Student: How does a binder grip a surface made mostly of loops, where small nonpolar side chains lie among charged ones?

Tutor: It has to cover the nonpolar parts without burying a charge that lacks a partner. Here that surface belongs to a blue (type 1) copper domain-containing protein from Chloroflexota, and the binder is a nanobody. Every structure and binding effect we discuss is computed rather than measured.

Student: The target sequence, possibly one domain of the protein, is: MLSGVPWLTGCGGAAEPIVEMGDGVQFDPLTLTVKVGATVTWQNTSTGMVHTATGDPAAVVDPANVRLPAGAAPWDSGPIRGGGSWSYRFDLPGEYRYCCVPHELAGMVATIVVEP

The starting nanobody is: QVQLVESGGGSVQAGGSLRLSCAASGSISSIETMGWFRQAPGKEREGVAALTVGTGTTYYADSVKGRFTVSLDNAKNTVYLQMNSLKPEDTALYYCAASEFPFRHFDREVYYSYWGQGTQVTVSA

The predicted pose of the binder on its target:
């Protein structure tokens, strides 16, 4: 995160839930567990790849790559360029399987577990 | 960065034809999808047609199939939208857009990183 932005990064604050997307064409961590109401940030740490964090079954070729809890709205970061980031707040508990659309055929999928 | 400049808009009577052009410049080697969108007054923007650069695969909205054709001239870095049998409901501001990856549903606007300023098409009854 750039300096002078969130006060949470500078003063003994809790670690933010972050998923990295790098040149290795995978989400890190592959499974991230958070509490309901948490905001997760995806960071593209690659040198030149475009990634997405996509939890929308309508956006993918293989429907097994995206699974949302009943009642959850779909979500989609759109393109995240190298050095960029995107954040999403999870307000509904459950298991969220999602993928990177540019790298779906490479198997770039992951899970967010949202606990009550 | 990629710049997209549309041209070819104008006014025609129903049944007429227009060809829109979208010239791309800048870092265009990264572009894998070129799309056309339109926005009529009081309506949300909608996808019209798209082309995947590497494969030449084309996509069309149901409302324009058989009447519109998207094509690419690689030598000029220009994508075209040939619009035939135009109807008053085709009246809209037409935008060219570009994406850095291929994807399933060509009308997903969130995947297009670059947009032109639009060119007006007006079709009279």
């Amino acid at each position: 995160m750039l300096s002078g932005v969130p006060w949470l990064t500078g003063c003994g604050g809790a670690a933010e839930p972050i998923v990295e997307m790098g040149d290795g064409v995978q989400f890190d961590p592959l499974t991230l567990t958070v509490k309901v109401g948490a905001t997760v940030t995806w960071q593209n740490t690659s040198t030149g790849m475009v990634h997405t964090a996509t939890g929308d079954p309508a956006a993918v070729v293989d429907p097994a790559n995206v699974r949302l809890p009943a009642g959850a709205a779909p979500w989609d970061s759109g393109p995240i360029r190298g050095g960029g980031s995107w954040s999403y707040r999870f307000d509904l508990p459950g298991e969220y399987r999602y993928c990177c659309v540019p790298h779906e055929l490479a198997g770039m999928v992951a899970t967010i577990v949202v606990e009550p | 960065q990629v710049q997209l400049v549309e041209s070819g808009g104008g006014s025609v009577q129903a049944g007429g034809s227009l060809r829109l052009s979208c010239a791309a410049s800048g870092s265009i080697s990264s572009i894998e999808t070129m799309g056309w969108f339109r926005q009529a007054p009081g309506k949300e923007r909608e996808g019209v047609a798209a082309l995947t650069v590497g494969t030449g695969t084309t996509y069309y909205a149901d409302s324009v199939k058989g009447r519109f054709t998207v094509s690419l001239d690689n030598a000029k870095n220009t994508v075209y939208l040939q619009m035939n049998s135009l109807k008053p409901e085709d009246t809209a501001l037409y935008y060219c857009a570009a994406s850095e990856f291929p994807f399933r549903h060509f009308d997903r606007e969130v995947y297009y990183s670059y947009w032109g300023q639009g060119t007006q098409v007006t079709v009279s009854a």

Numbering runs sequentially along each chain, without an antibody scheme. How do the two meet?

Tutor: Through the nanobody's CDR3 loop, where all the edited positions lie. It faces the target's nonpolar V50, A59, V61, P79, V101 and P102, along with acidic D56 and D76 and basic R81. Each candidate is compared with the template, meaning the best design so far.

Student: What happens with R to E at position 104 and Y to L at position 111?

Tutor: The candidate is predicted to bind far worse. In the template, the binder's R104 rests against the target's V61, while its Y111 hydrogen-bonds to the target's D76 and lies against D76, G78 and V101. Leucine cannot make that bond, and glutamate reverses a charge, but the candidate has no reliable pose and I can't separate the effects.

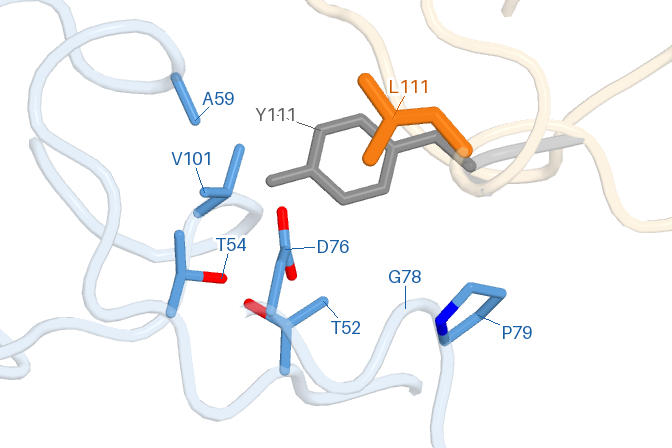
Y to L at position 111, overlaid on the earlier pose near target D76, G78 and V101, with the old side chain gray, the new one orange and target residues blue. Each close-up shows one of several predicted models, with close polar atoms joined by dashes; a bond that most other predictions lack is treated as absent in the text.

Student: And F to M at position 101 with Y to L at position 111?

Tutor: Again the modelled interaction gets much weaker. The binder's F101 normally covers the target's V50, V101 and P102. Methionine keeps that nonpolar character, whereas leucine drops the tyrosine's ring and hydroxyl. With no trustworthy pose, I can only suspect the edit these candidates share.

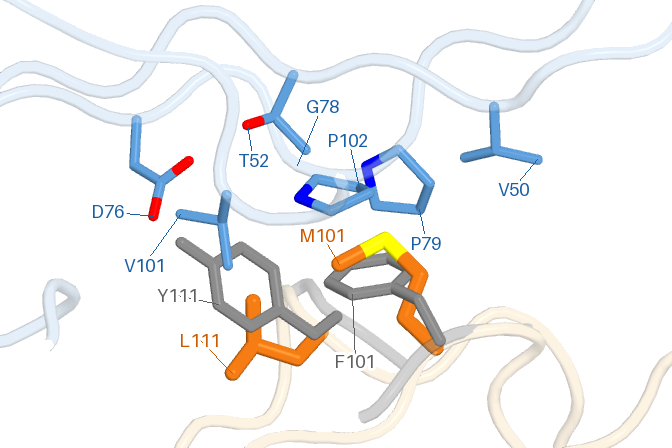
F to M at position 101 and Y to L at position 111, overlaid on the earlier pose near target V50, D76, V101 and P102.

Student: What about F to K at position 101 alone?

Tutor: That is less likely to bind, by the model. The nanobody adopts a different pose, in which the lysine forms a salt bridge with the target's E104, hydrogen-bonds to its V101 backbone and touches its L105. Those contacts apparently don't repay leaving V50 and P102, a patch poorly suited to a charge.

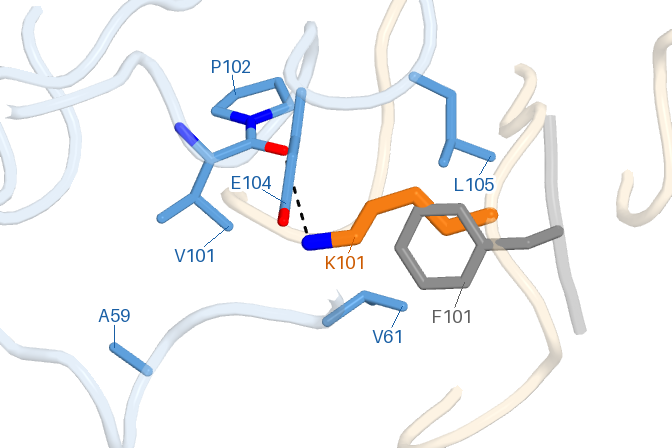
F to K at position 101, with the old binder overlaid on the new pose near target V101, E104 and L105.

Student: Suppose we take F to M at position 101 with V to I at position 110.

Tutor: This one is predicted to bind far better and becomes the template. Methionine keeps the ring's contacts with the target's V50, V101 and P102 and also reaches T52 and P79, perhaps because a flexible chain follows the surface more closely. Isoleucine sits on the target's G78, as valine did. The binder's H105 also gains contact with the target's A59 and a hydrogen bond to its V60 backbone. Neither edit can take sole credit, but methionine is evidently acceptable here.

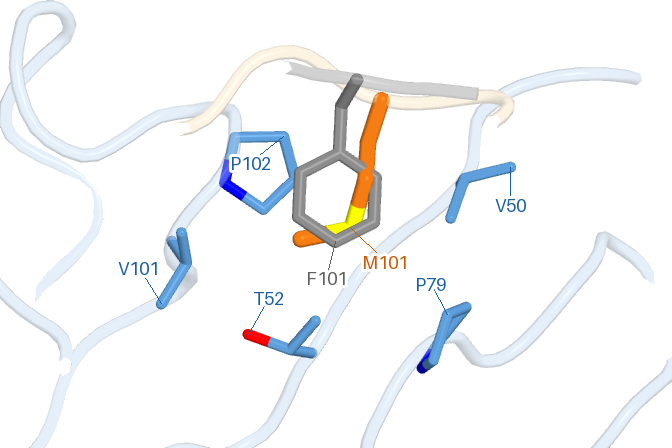
F to M at position 101, with target V50, T52, P79, V101 and P102.

Student: How about P to D at position 102 and R to Y at position 108?

Tutor: The modelled interaction becomes far weaker. The binder's P102 nestles against the target's own P102, which aspartate hardly reaches. Tyrosine at 108 still touches the target's A59 but gives up arginine's salt bridges to D56 and D76. The bond from the binder's H105 to the target's V60 goes too. Poorer packing and lost charge pairing could both contribute.

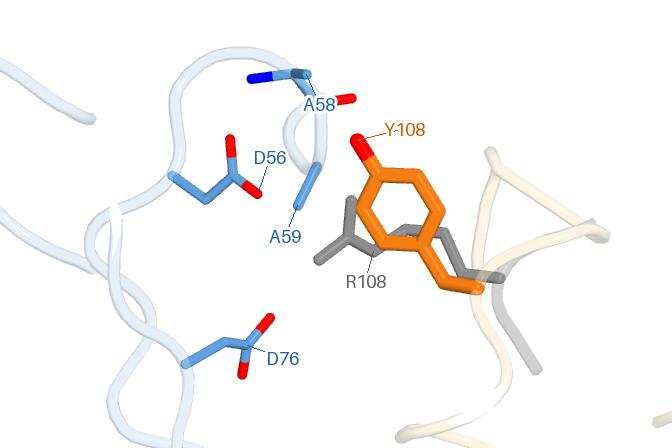
R to Y at position 108, with target D56, A59 and D76.

Student: What of P to E at position 102 with Y to H at position 111?

Tutor: By the model, it is much less likely to bind. Glutamate only grazes the target's P102. Histidine keeps the hydrogen bond to the target's D76 and the contact with V101, but no longer lies against D76 and G78. The binder's H105 also loses its bond to the target's A58 backbone. So keeping a bond to D76 isn't enough for this pair of edits.

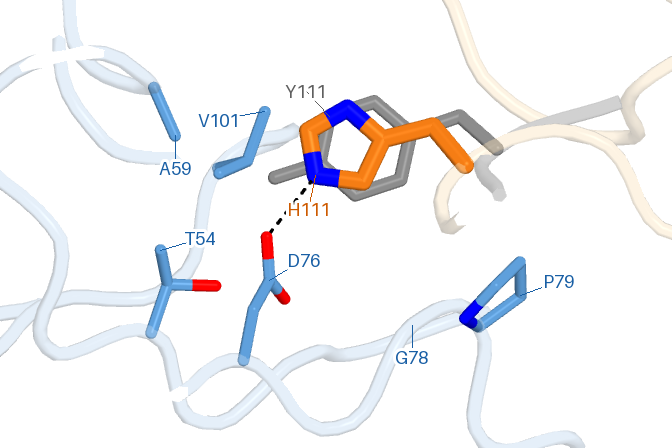
Y to H at position 111, with target D76, G78 and V101.

Student: And S to M at position 113?

Tutor: It is predicted to bind better, so M113 joins the template. Serine scarcely reaches the target's P79 and R81, while methionine lies against both. Arginine has a hydrocarbon stem beneath its charged tip, so it and the proline ring plausibly make a good surface for a longer nonpolar side chain.

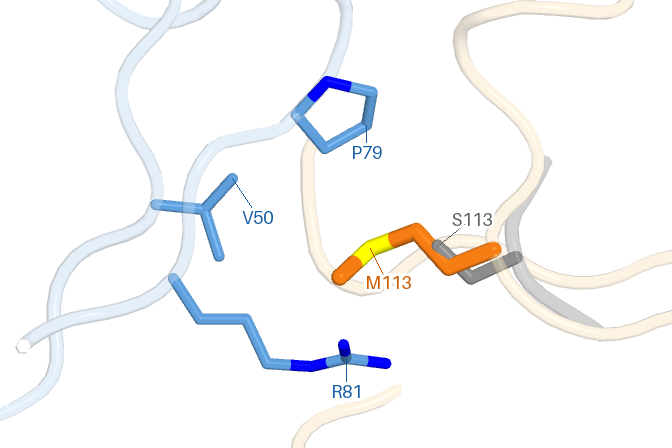
S to M at position 113, with target P79 and R81.

Student: What does Y to Q at position 111 do?

Tutor: It makes the modelled interaction much weaker, and no dependable pose emerges. This edit stands alone, so the loss belongs to position 111. Glutamine can donate a hydrogen bond, but probably cannot reproduce the tyrosine's reach to the target's D76 or its broad cover of G78 and V101.

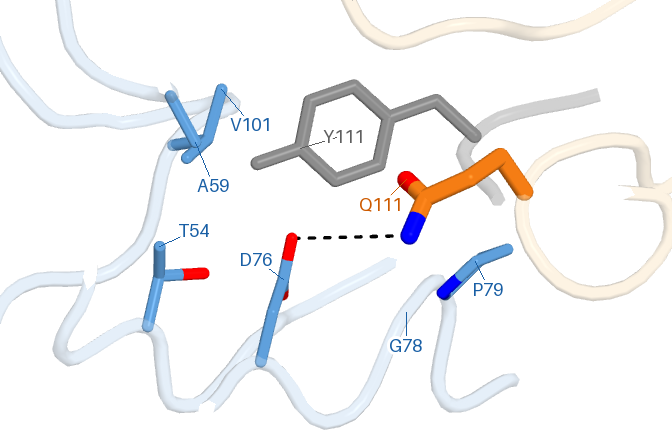
Y to Q at position 111, with target D76, G78 and V101.

Student: Take R to K at position 108 together with I to Y at position 110.

Tutor: That pair is predicted to bind far worse. Lysine keeps the salt bridge to the target's D56 and the contact with A59, but loses the bridge to D76. Tyrosine retains isoleucine's contacts with the target's D76 and G78, adds S77, and hydrogen-bonds to the backbone of D76 and S77. Arginine's broad tip may matter for spanning the aspartates, or tyrosine's bulk may carry a cost. Added hydrogen bonds don't guarantee a gain.

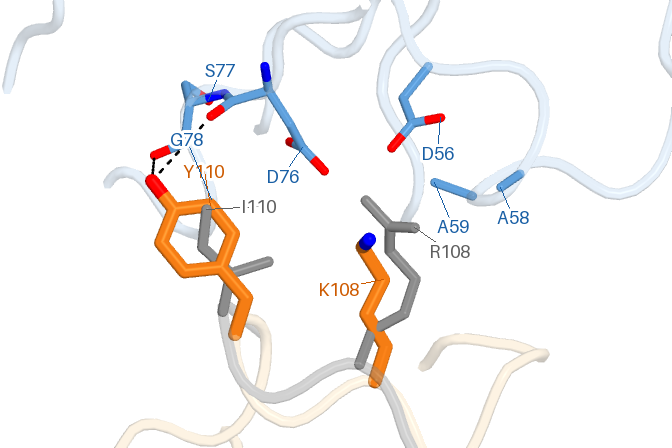
R to K at position 108 and I to Y at position 110, with target D56, D76, S77 and G78.

Student: What about E to V at position 100?

Tutor: The modelled interaction gets weaker. The binder trades its salt bridge with the target's R81 for nonpolar contact with V50. With nothing else edited, I infer that the charge pair is worth more than that packing.

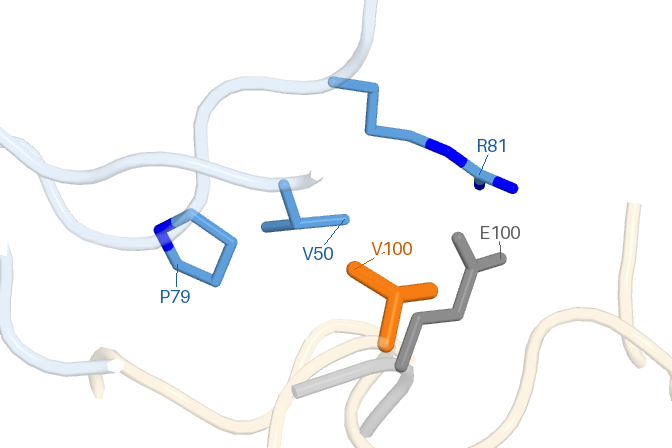
E to V at position 100, with target V50 and R81.

Student: And R to S at position 104 with H to M at position 105?

Tutor: This candidate is more likely to bind, by the model, and both edits enter the template. Serine all but lets go of the target's V61. Methionine keeps histidine's contact with the target's A59, without the hydrogen bond to the V60 backbone. These contacts don't explain the gain. Less polar bulk beside nonpolar residues might help, but that is a guess.

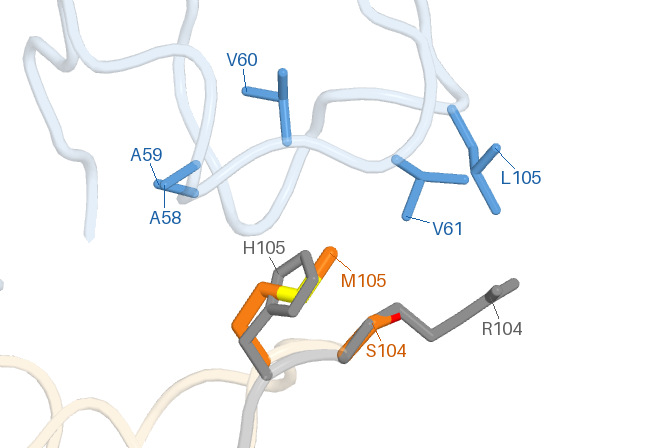
R to S at position 104 and H to M at position 105, with target A59, V60 and V61.

Student: How does I to E at position 110 fare with M to W at position 113?

Tutor: It is predicted to bind much worse, and its placement is uncertain. The binder's I110 lies against the target's D76 and G78, so glutamate could bring like charges together. Tryptophan may also be too bulky for methionine's place on the target's P79 and R81.

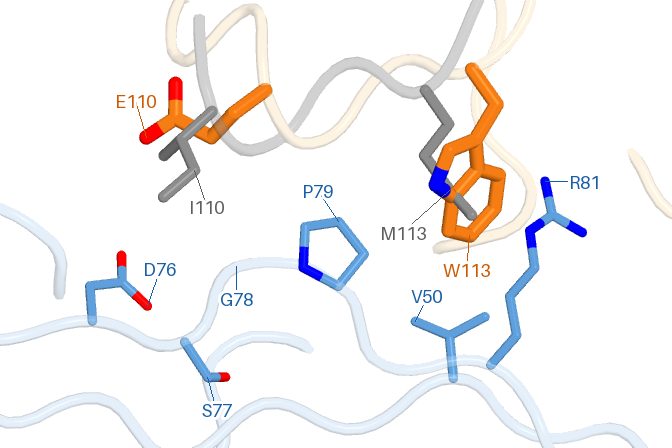
I to E at position 110 and M to W at position 113, with target D76, G78, P79 and R81.

Student: What follows from E to K at position 100 and R to I at position 108?

Tutor: A far weaker modelled interaction, with no convincing pose. Lysine puts a positive charge where glutamate paired with the target's R81, and isoleucine cannot pair with its D56 or D76. Losing the template's salt bridges is a likely cause, though each edit's share is unknown.

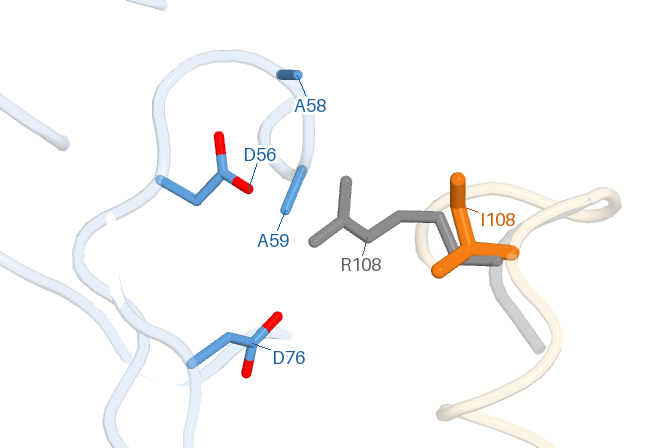
R to I at position 108, overlaid on the earlier pose near target D56, A59 and D76.

Student: Consider Y to P at position 111 and Y to N at position 114.

Tutor: The model makes binding far less likely and settles on no clear pose. These tyrosines hydrogen-bond to the target's D76 and R81, respectively. Proline lacks a hydroxyl and may distort the loop, while asparagine may be too short to reach R81. Since changing 111 is costly by itself, we learn little about 114.

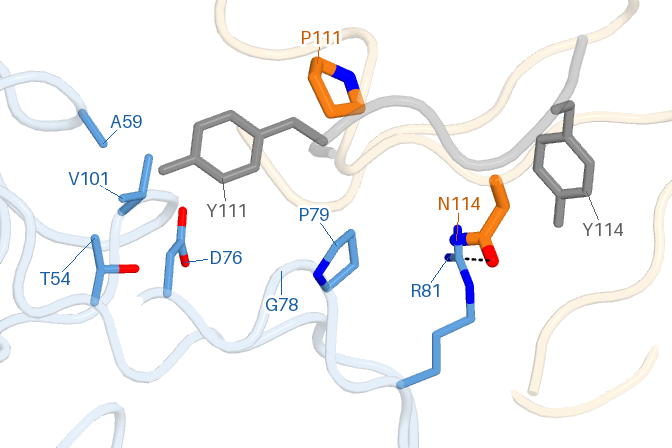
Y to P at position 111 and Y to N at position 114, with target D76, G78, R81 and V101.

Student: And M to V at position 105 with Y to L at position 111?

Tutor: Predicted binding is much worse, again without a reliable pose. Valine might fall short of the target's A59, which methionine touches. However, leucine at 111 removes the bond to the target's D76 and recurs in poorly faring candidates, so valine may not be responsible.

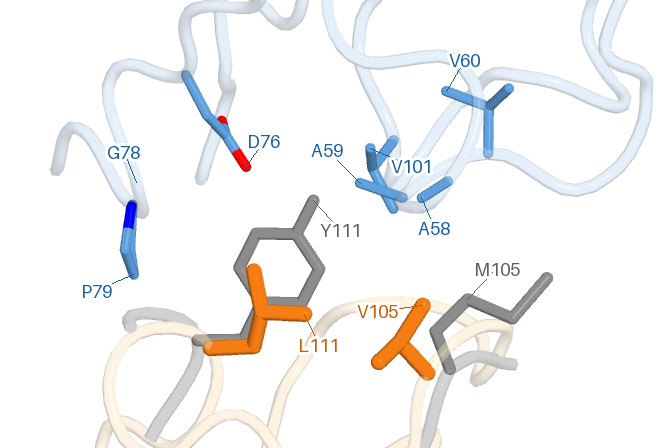
M to V at position 105 and Y to L at position 111, with target A59, D76 and G78.

Student: What about I to V at position 110 and Y to R at position 111?

Tutor: The modelled interaction weakens greatly, leaving the pose unresolved. Valine is the starting design's residue and touched the target's G78 there, so I suspect arginine more. It could in principle pair with the target's D76, but may fit poorly where the ring covers G78 and V101.

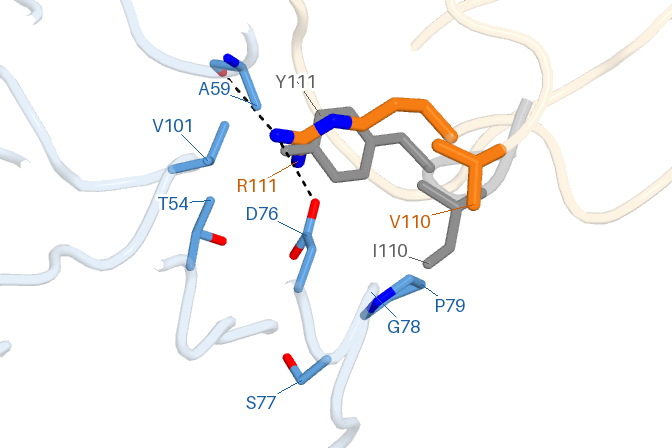
I to V at position 110 and Y to R at position 111, with target D76, G78 and V101.

Student: And Y to F at position 111 with M to E at position 113?

Tutor: This is predicted to bind far worse, with no credible pose. Phenylalanine keeps the ring but lacks the hydroxyl that bonds to the target's D76. Glutamate might pair with the target's R81, but replaces nonpolar packing on P79. The result fits a need for the hydroxyl without isolating it.

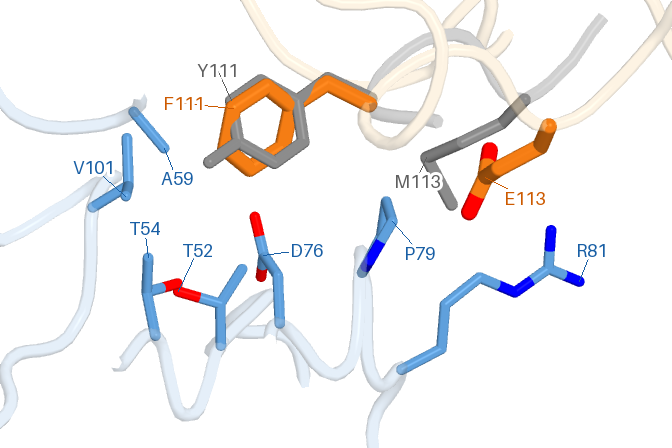
Y to F at position 111 and M to E at position 113, with target D76, P79 and R81.

Student: Which design comes out best overall?

Tutor: The template carrying M101, S104, M105, I110 and M113. It is predicted to bind far better than the start, and its modelled interface is confident. Its sequence is: QVQLVESGGGSVQAGGSLRLSCAASGSISSIETMGWFRQAPGKEREGVAALTVGTGTTYYADSVKGRFTVSLDNAKNTVYLQMNSLKPEDTALYYCAASEMPFSMFDREIYYMYWGQGTQVTVSA

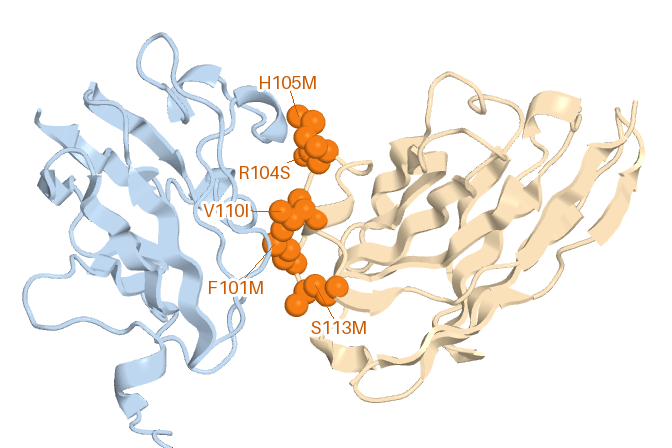
The whole final complex, with the target pale blue, the binder pale orange and side chains that differ from the start as orange spheres.

Student: So what does this target want from a binder?

Tutor: The predictions favor matched polar anchors surrounded by nonpolar packing. The best-supported anchor is the binder's Y111, bonding to the target's D76 while covering G78 and V101. Every candidate replacing it is predicted to bind far worse. The binder's E100 supplies an acid for the target's R81, which also bonds to the binder's Y114. The binder's R108 spans the target's D56 and D76, though it is only ever edited alongside another position.

For packing, they favor methionine at binder position 101 over the target's V50, T52, P79 and P102, and at 113 over its P79 and R81. The best design also sets proline at 102 against the target's P102, methionine at 105 against A59 and isoleucine at 110 against D76 and G78, with a small serine at 104, though none of these is tested alone.

They argue against lysine at 101 and, less directly, acids at 102 or 110. Above all, they discourage replacing Y111 or giving up a salt bridge for extra contact elsewhere.